# Fitting a nanobody to an acidic surface on a Wbl-type protein

The surface this nanobody covered ran from helices onto strands and loops, mixing acidic side chains with hydrophobic patches. It belonged to a 4Fe-4S Wbl-type domain-containing protein from Intrasporangiaceae. All structures and binding effects described here were computed, not measured.

Target sequence: MGIGIDEFLEKRVRDDERLGREALAKMPTEDSRLLEASDGRVSATGWRILRDAALKREMIFSHDDYLELPADGRPPVVECVTCRELYPCQSLRIAVAVYADHPTYNPAWRPFEPDTRAD

Starting nanobody: QVQLQESGGGTVQPGGSLKLSCSAAPELTFSLKAMGWFRQAPGQEREFVAGIRRNGIITYYADSVKGRFTISRDNAMNAVYLQMNSVKAEDTAVYYCAASKNRYLLKSPGEVAYWGQGTQVTVSS

In silico complex, binder last:
């Protein structure tokens, strides 16, 4: 029934990396050298896109799935390796939601809502 | 197309060290959930040696190599390494890089989606 949340995010990150590289390639040569000399401190659209993409790649691996069969006979569950929540965890869901308008986004990946309650 | 490529095999003295490397084709970066090493001595079945999940956090070893071998991963290079320390004669084998696409721990040949071609490690005095 479609691709996994990690594969979806990776494809969107690849799209963004391409766009970021294209945007940097169109920068005037002087601005490109300034960006390199400032160690990335100069804000440019291409640079921001690439830095955001790198963050999302880190999210895929840091919040990757994990499964080991329980010794006590309970049904196995797939958990986030870092959060120990059911996979996909809330952190990964939040990262993916920036692409919620993409046609292949699965609404089941929506981040969990906070509890609504009286103050 | 070559999907996994090993290097680093050779001859090493008992008690010595050797480091094996395995790189995956770049297009496999996100489809491979685990990588690891199996080995096969003459006349024996391939046996599991060590595995690592792509998150780099979960590592696991055969009892026969625990404390002597260390598996590690370089996500930028899409590569896995096996550091073999305190090697013994019984470590002599062809070492195969292996990779899987599922979420289970990679511990048996039936779970392997891709095999490398193998690299010979010979422990001799």
């Amino acid at each position: 029934m479609g691709i996994g949340i990690d594969e979806f995010l990776e494809k969107r990150v690849r799209d963004d990396e391409r766009l970021g590289r294209e945007a940097l390639a169109k920068m005037p040569t002087e601005d490109s050298r300034l960006l390199e000399a400032s160690d990335g401190r100069v804000s440019a659209t291409g640079w921001r896109i690439l830095r955001d993409a790198a963050l999302k790649r880190e999210m895929i691996f840091s919040h990757d799935d994990y499964l080991e069969l329980p010794a006590d006979g309970r049904p196995p569950v797939v958990e986030c390796v870092t959060c120990r929540e059911l996979y996909p965890c809330q952190s990964l869901r939040i990262a993916v939601a920036v692409y919620a308008d993409h046609p292949t986004y699965n609404p089941a990946w929506r981040p969990f809502e906070p509890d609504t309650r009286a103050d | 197309q070559v999907q996994l490529q090993e290097s680093g095999g050779g001859t090493v003295q008992p008690g010595g060290s050797l480091k094996l490397s395995c790189s995956a084709a770049p297009e496999l970066t996100f489809s491979l959930k685990a990588m690891g090493w199996f080995r096969q001595a003459p006349g024996q079945e391939r046996e599991f040696v060590a595995g690592i999940r792509r998150n780099g956090i979960i590592t696991y070893y055969a009892d026969s190599v625990k404390g002597r071998f260390t598996i590690s991963r370089d996500n930028a290079m899409n590569a896995v390494y096996l550091q073999m320390n305190s090697v013994k004669a019984e470590d002599t084998a062809v070492y195969y890089c292996a990779a899987s696409k599922n979420r289970y721990l990679l511990k048996s040949p039936g779970e392997v989606a891709y095999w490398g071609q193998g690299t010979q490690v010979t422990v001799s005095s």

Numbering is sequential along each chain and follows no antibody scheme. Each candidate was made from, and compared with, the working design, meaning the best one up to that point.

## The target's helices and nearby aspartates

The first candidate carried R54->N in CDR2, where the arginine formed salt bridges with target D6 and D64 and lay against F61. Its predicted affinity sank below that of the starting design. No reliable bound arrangement emerged, plausibly because asparagine has neither the charge nor the reach to span those aspartates.

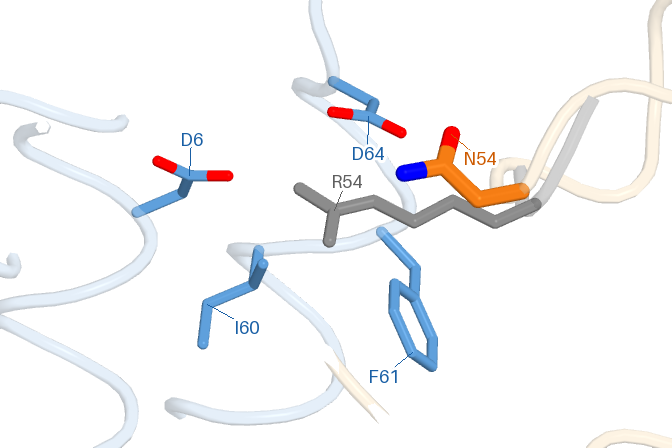
R54->N overlaid on the earlier pose near target D6, F61 and D64, with the old side chain gray, the new one orange and target residues blue. Each close-up shows one of several predicted models, with close polar atoms joined by dashes; the description keeps to bonds found in a majority of the models.

In CDR1, F30->G replaced a ring that rested on target E10 and I60. Against the working design, this was predicted to make a poorer binder. The complex could not be modelled with confidence. Glycine presumably gave up the packing and may also have loosened the loop.

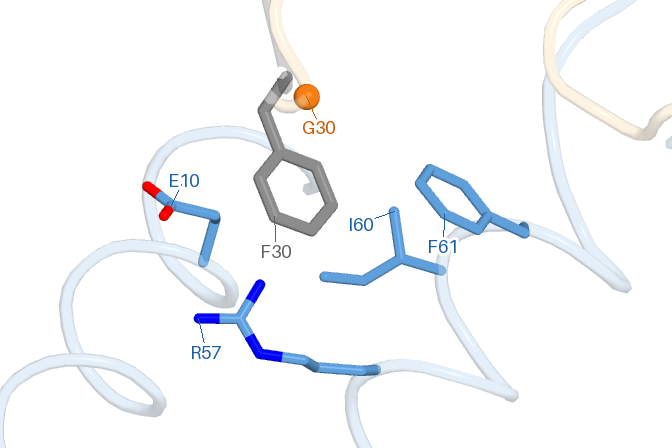
F30->G overlaid on the earlier pose near target E10, I60 and F61.

The next candidate combined K33->R, R54->F and Y104->E. The lysine had paired with target D6 and D65, the arginine with D6 and D64, and the CDR3 tyrosine had touched L67. Together, the substitutions were expected to leave the nanobody binding less tightly. Its placement was uncertain and the blame could not be divided, though losing positive charge and adding negative charge seemed ill suited to an acidic site.

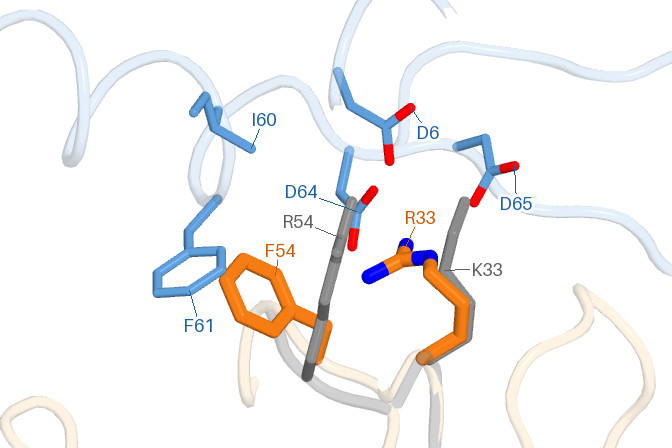
K33->R and R54->F overlaid on the earlier pose near target D6, D64 and D65.

On its own, R54->F put a ring where arginine had met target D6, F61 and D64. Computed affinity fell below the working design's, and no dependable pose was found. Any packing that phenylalanine could offer target F61 apparently did not pay for the salt bridges.

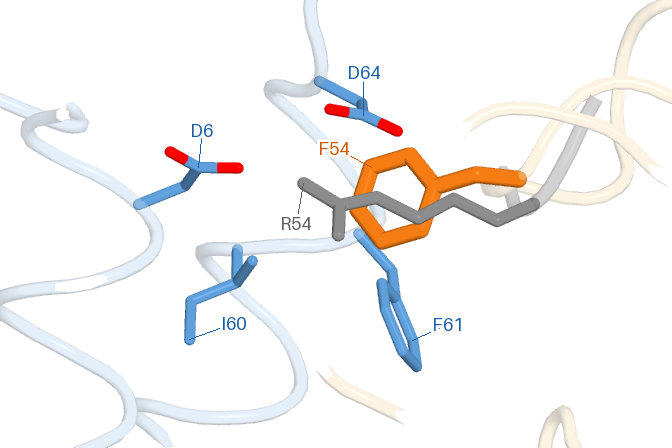
R54->F overlaid on the earlier pose near target D6, F61 and D64.

F30->V exchanged the ring on target E10 and I60 for a small branched side chain. Binding was predicted to be about unchanged, so phenylalanine stayed. Valine touched target D6, E10, I60 and F61, and binder N55 gained contact with target D64. A large ring therefore seemed unnecessary here.

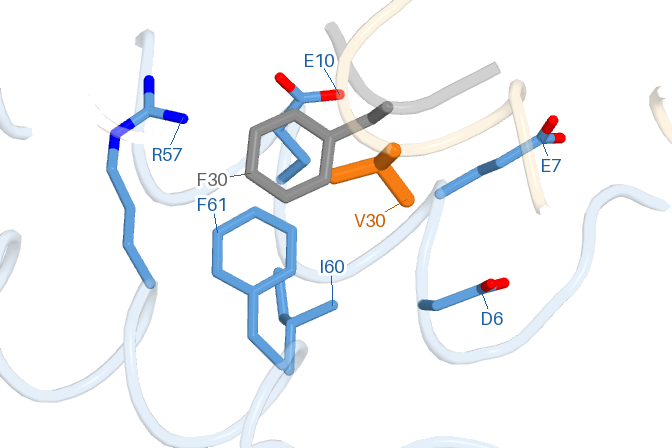
F30->V beside target D6, E10, I60 and F61.

## The target's strand edge and its surroundings

I58->Q changed a CDR2 residue that sat against target Y66 and V81. As modelled, it left the nanobody binding far more tightly, and this became the working design. Glutamine kept the contact with target Y66 and hydrogen-bonded to the backbone of L67, while binder N55 gained a hydrogen bond to the backbone of target D65. The likely explanation was that this strand exposed backbone groups that an amide could satisfy and isoleucine could not.

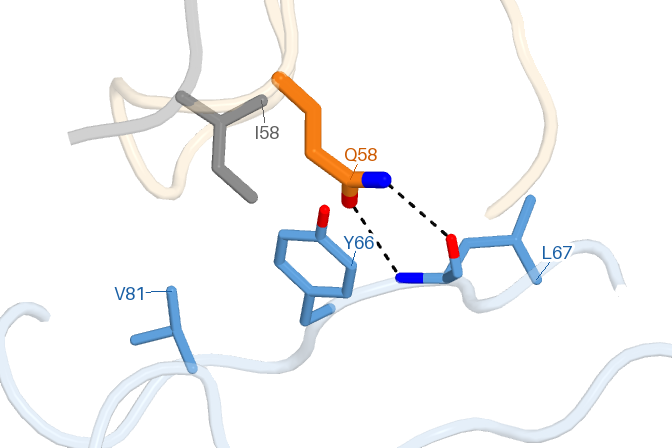
I58->Q beside target Y66, L67 and V81.

K33->R altered a CDR1 lysine that, in this working design, paired only with target D6. The variant's predicted affinity dropped. Arginine bridged to target D65 as well as D6, so the contacts did not explain the loss. An added salt bridge in a model is no guarantee of improvement.

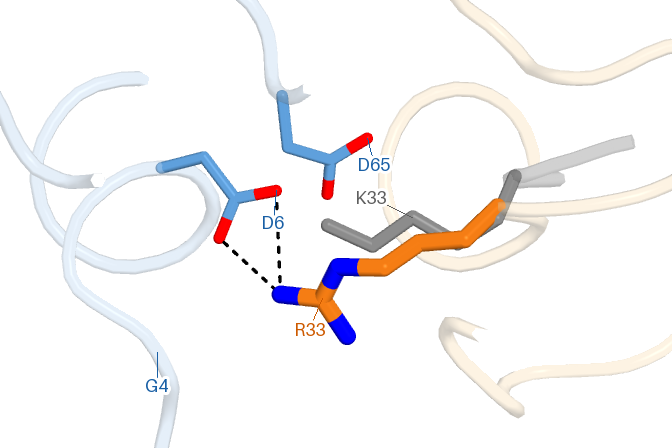
K33->R beside target G4, D6 and D65.

N55->D, Q58->L and L105->T came together. The asparagine and glutamine had bonded to the target backbone at D65 and L67, while the CDR3 leucine had no persistent partner. The result was predicted to be a far poorer binder, with no trustworthy pose. Leucine's side chain cannot hydrogen-bond, and aspartate may have been repelled by target D64 and D65, but neither effect was isolated.

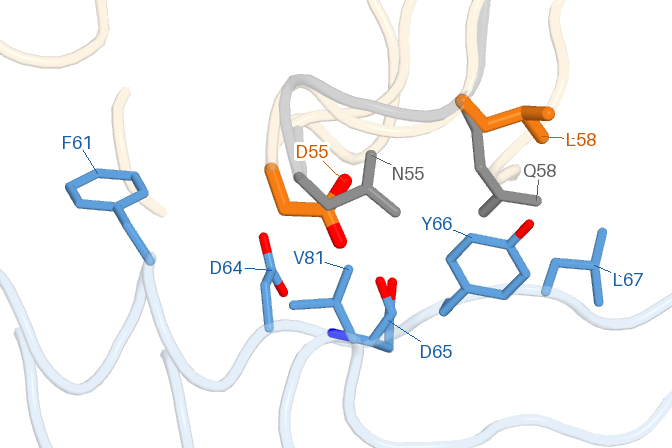
N55->D and Q58->L overlaid on the earlier pose near target D64, D65, Y66 and L67.

R54->H returned to the arginine that linked target D6 and D64 beside F61. It was expected to leave binding much weaker. The nanobody had no well-defined placement, probably because histidine is short and mostly uncharged at neutral pH.

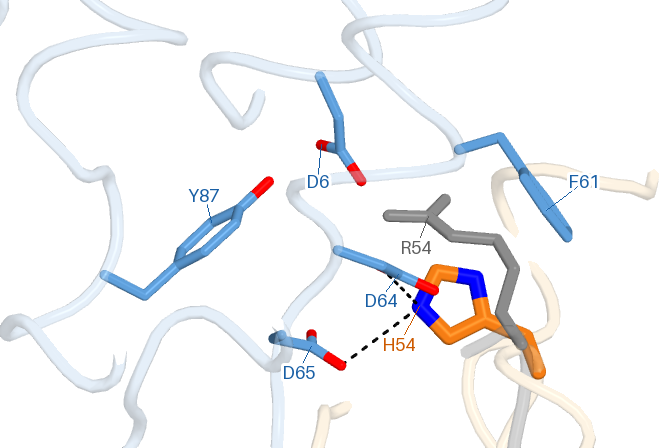
R54->H beside target D6, F61 and D64.

N55->M replaced the amide that bonded to the backbone of target D65 and touched V81. Predicted affinity sank far below the working design's. No convincing complex formed, suggesting that a hydrophobic side chain near target V81 could not stand in for the hydrogen bond.

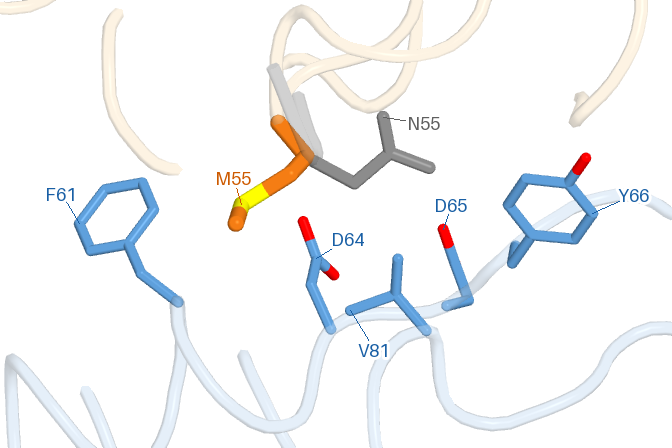
N55->M beside target D64, D65 and V81.

N55->R put a positive charge in place of the same contacts with target D65 and V81. This was predicted to make a much poorer binder, again without a settled pose. Even among acidic neighbours, the position seemed to need asparagine's compact hydrogen-bonding geometry more than a complementary charge.

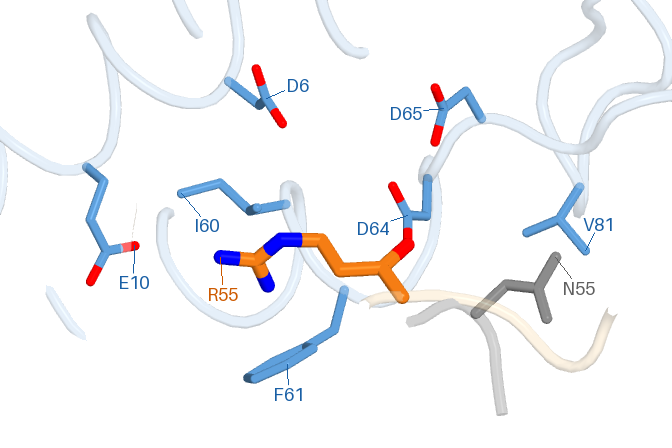
N55->R beside target D6, D64, D65 and V81.

Q58->Y replaced the glutamine that lay on target Y66 and bonded to the L67 backbone. In the prediction, the nanobody bound less tightly. The pose shifted, tyrosine settled on target V81, and binder N55 lost its backbone hydrogen bond. Binder K33 gained a salt bridge to target D64, and binder R53 reached target Y66 and the D65 backbone, but these apparently did not make up for what the amides had provided.

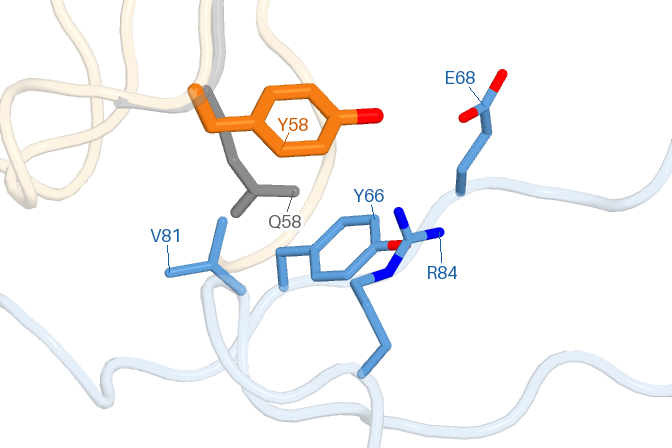
Q58->Y near target Y66, E68 and V81, with the earlier binder overlaid on the new pose.

## The rim and the helical patch

T29->I changed a CDR1 residue with no lasting target contact. Computed affinity stayed roughly level, and the substitution was not kept. Isoleucine reached target F61 while binder R54 lost its packing against target D64, so gain and loss may have cancelled.

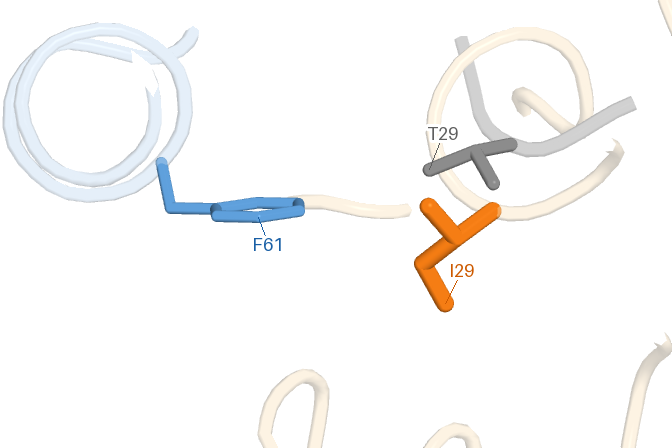
T29->I beside target F61.

A113->D altered a CDR3 alanine that also lacked a regular partner. Binding was predicted to be essentially unchanged, and alanine stayed. Aspartate did not engage the target either, and was probably too distant for its charge to matter.

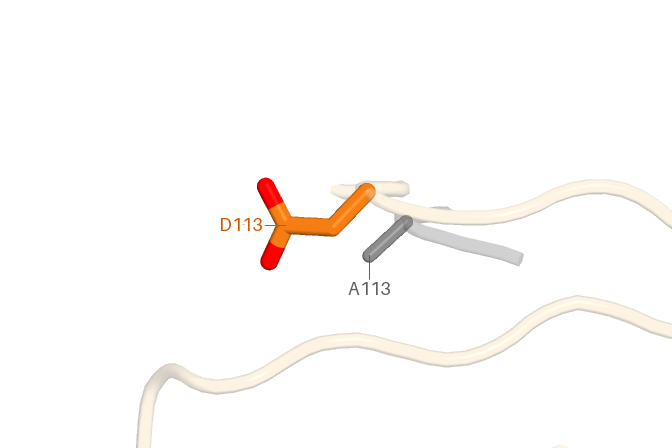
A113->D, with no target residue close enough to be drawn.

R54->K placed a lysine where arginine had engaged target D6, F61 and D64. It was expected to leave the nanobody binding far less tightly, and no reliable pose emerged. Charge alone was evidently not enough. Together with asparagine, phenylalanine and histidine, this pointed to a need for arginine's broad, flat guanidinium group, which can span carboxylates while lying against a ring.

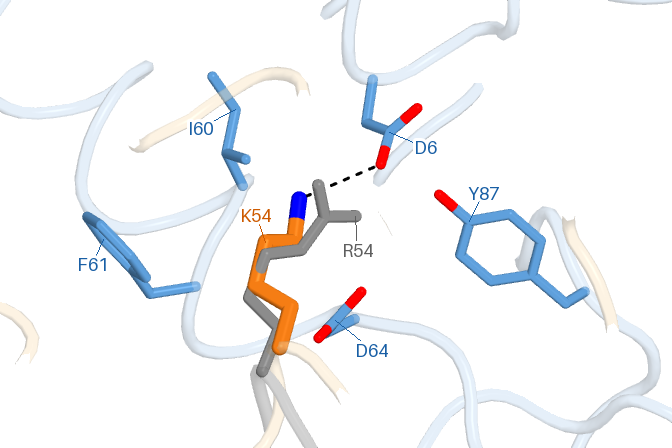
R54->K beside target D6, F61 and D64.

F30->V again replaced the ring on target E10 and I60, this time with binder Q58 present. Predicted affinity rose above the working design's, and valine was carried forward. It nestled among target D6, E7, E10, I60 and F61. Its compact shape may have paid off once CDR2 was anchored to the strand, although the contacts were too similar to the earlier valine's to establish why the outcomes differed.

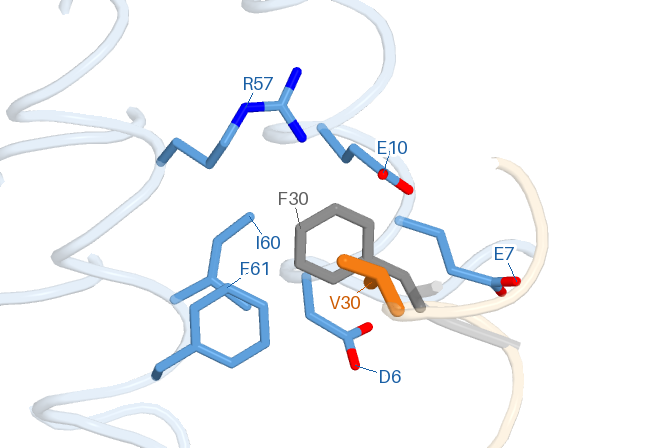
F30->V beside target D6, E7, E10, I60 and F61.

## CDR3 and the target's leucines

Y104->V, L105->E and G110->E were made together in CDR3. The tyrosine by then rested on target P76, and the other two had no consistent contact. The combination was predicted to make a better binder and was kept. Valine only grazed target L67, binder E105 lay against target L69, and binder E110 found no stable partner. No substitution could be credited alone, and the contacts did not clearly explain the gain.

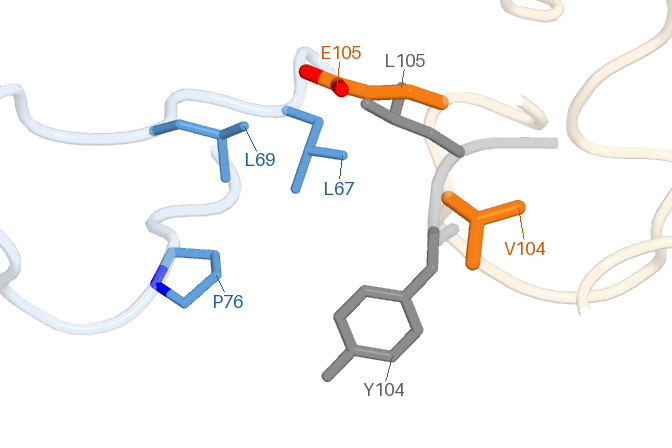
Y104->V and L105->E beside target L67, L69 and P76.

## The whole interface

That candidate was the best overall. It carried F30->V, I58->Q, Y104->V, L105->E and G110->E, and was predicted to bind far better than the starting nanobody, with a confidently modelled interface.

Final nanobody: QVQLQESGGGTVQPGGSLKLSCSAAPELTVSLKAMGWFRQAPGQEREFVAGIRRNGIQTYYADSVKGRFTISRDNAMNAVYLQMNSVKAEDTAVYYCAASKNRVELKSPEEVAYWGQGTQVTVSS

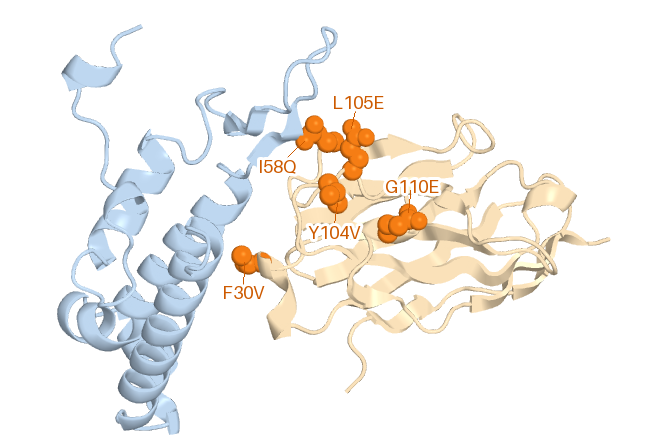
The final complex, with the target pale blue, the binder pale orange and side chains that differ from the start as orange spheres.

The predictions favored an interface built around CDR2. Binder position 54 needed arginine to bridge target D6 and D64, and every replacement tried, including lysine, fared worse. Binder positions 55 and 58 favored the neutral amides asparagine and glutamine, which bonded to the target's strand backbone. Around that core, binder K33 paired with target D6 and did better than arginine, while binder R53 and R103, never varied, paired with target D65.

On the helices, binder position 30 favored a hydrophobic side chain, with valine preferred once Q58 was present. The changes to avoid were glycine at 30, long side chains at 55, and hydrophobic or aromatic ones at 58. Charge mattered locally: the predictions accepted acidic residues at the CDR3 periphery, but favored basic side chains of the right shape opposite the target's aspartates and amides along its backbone.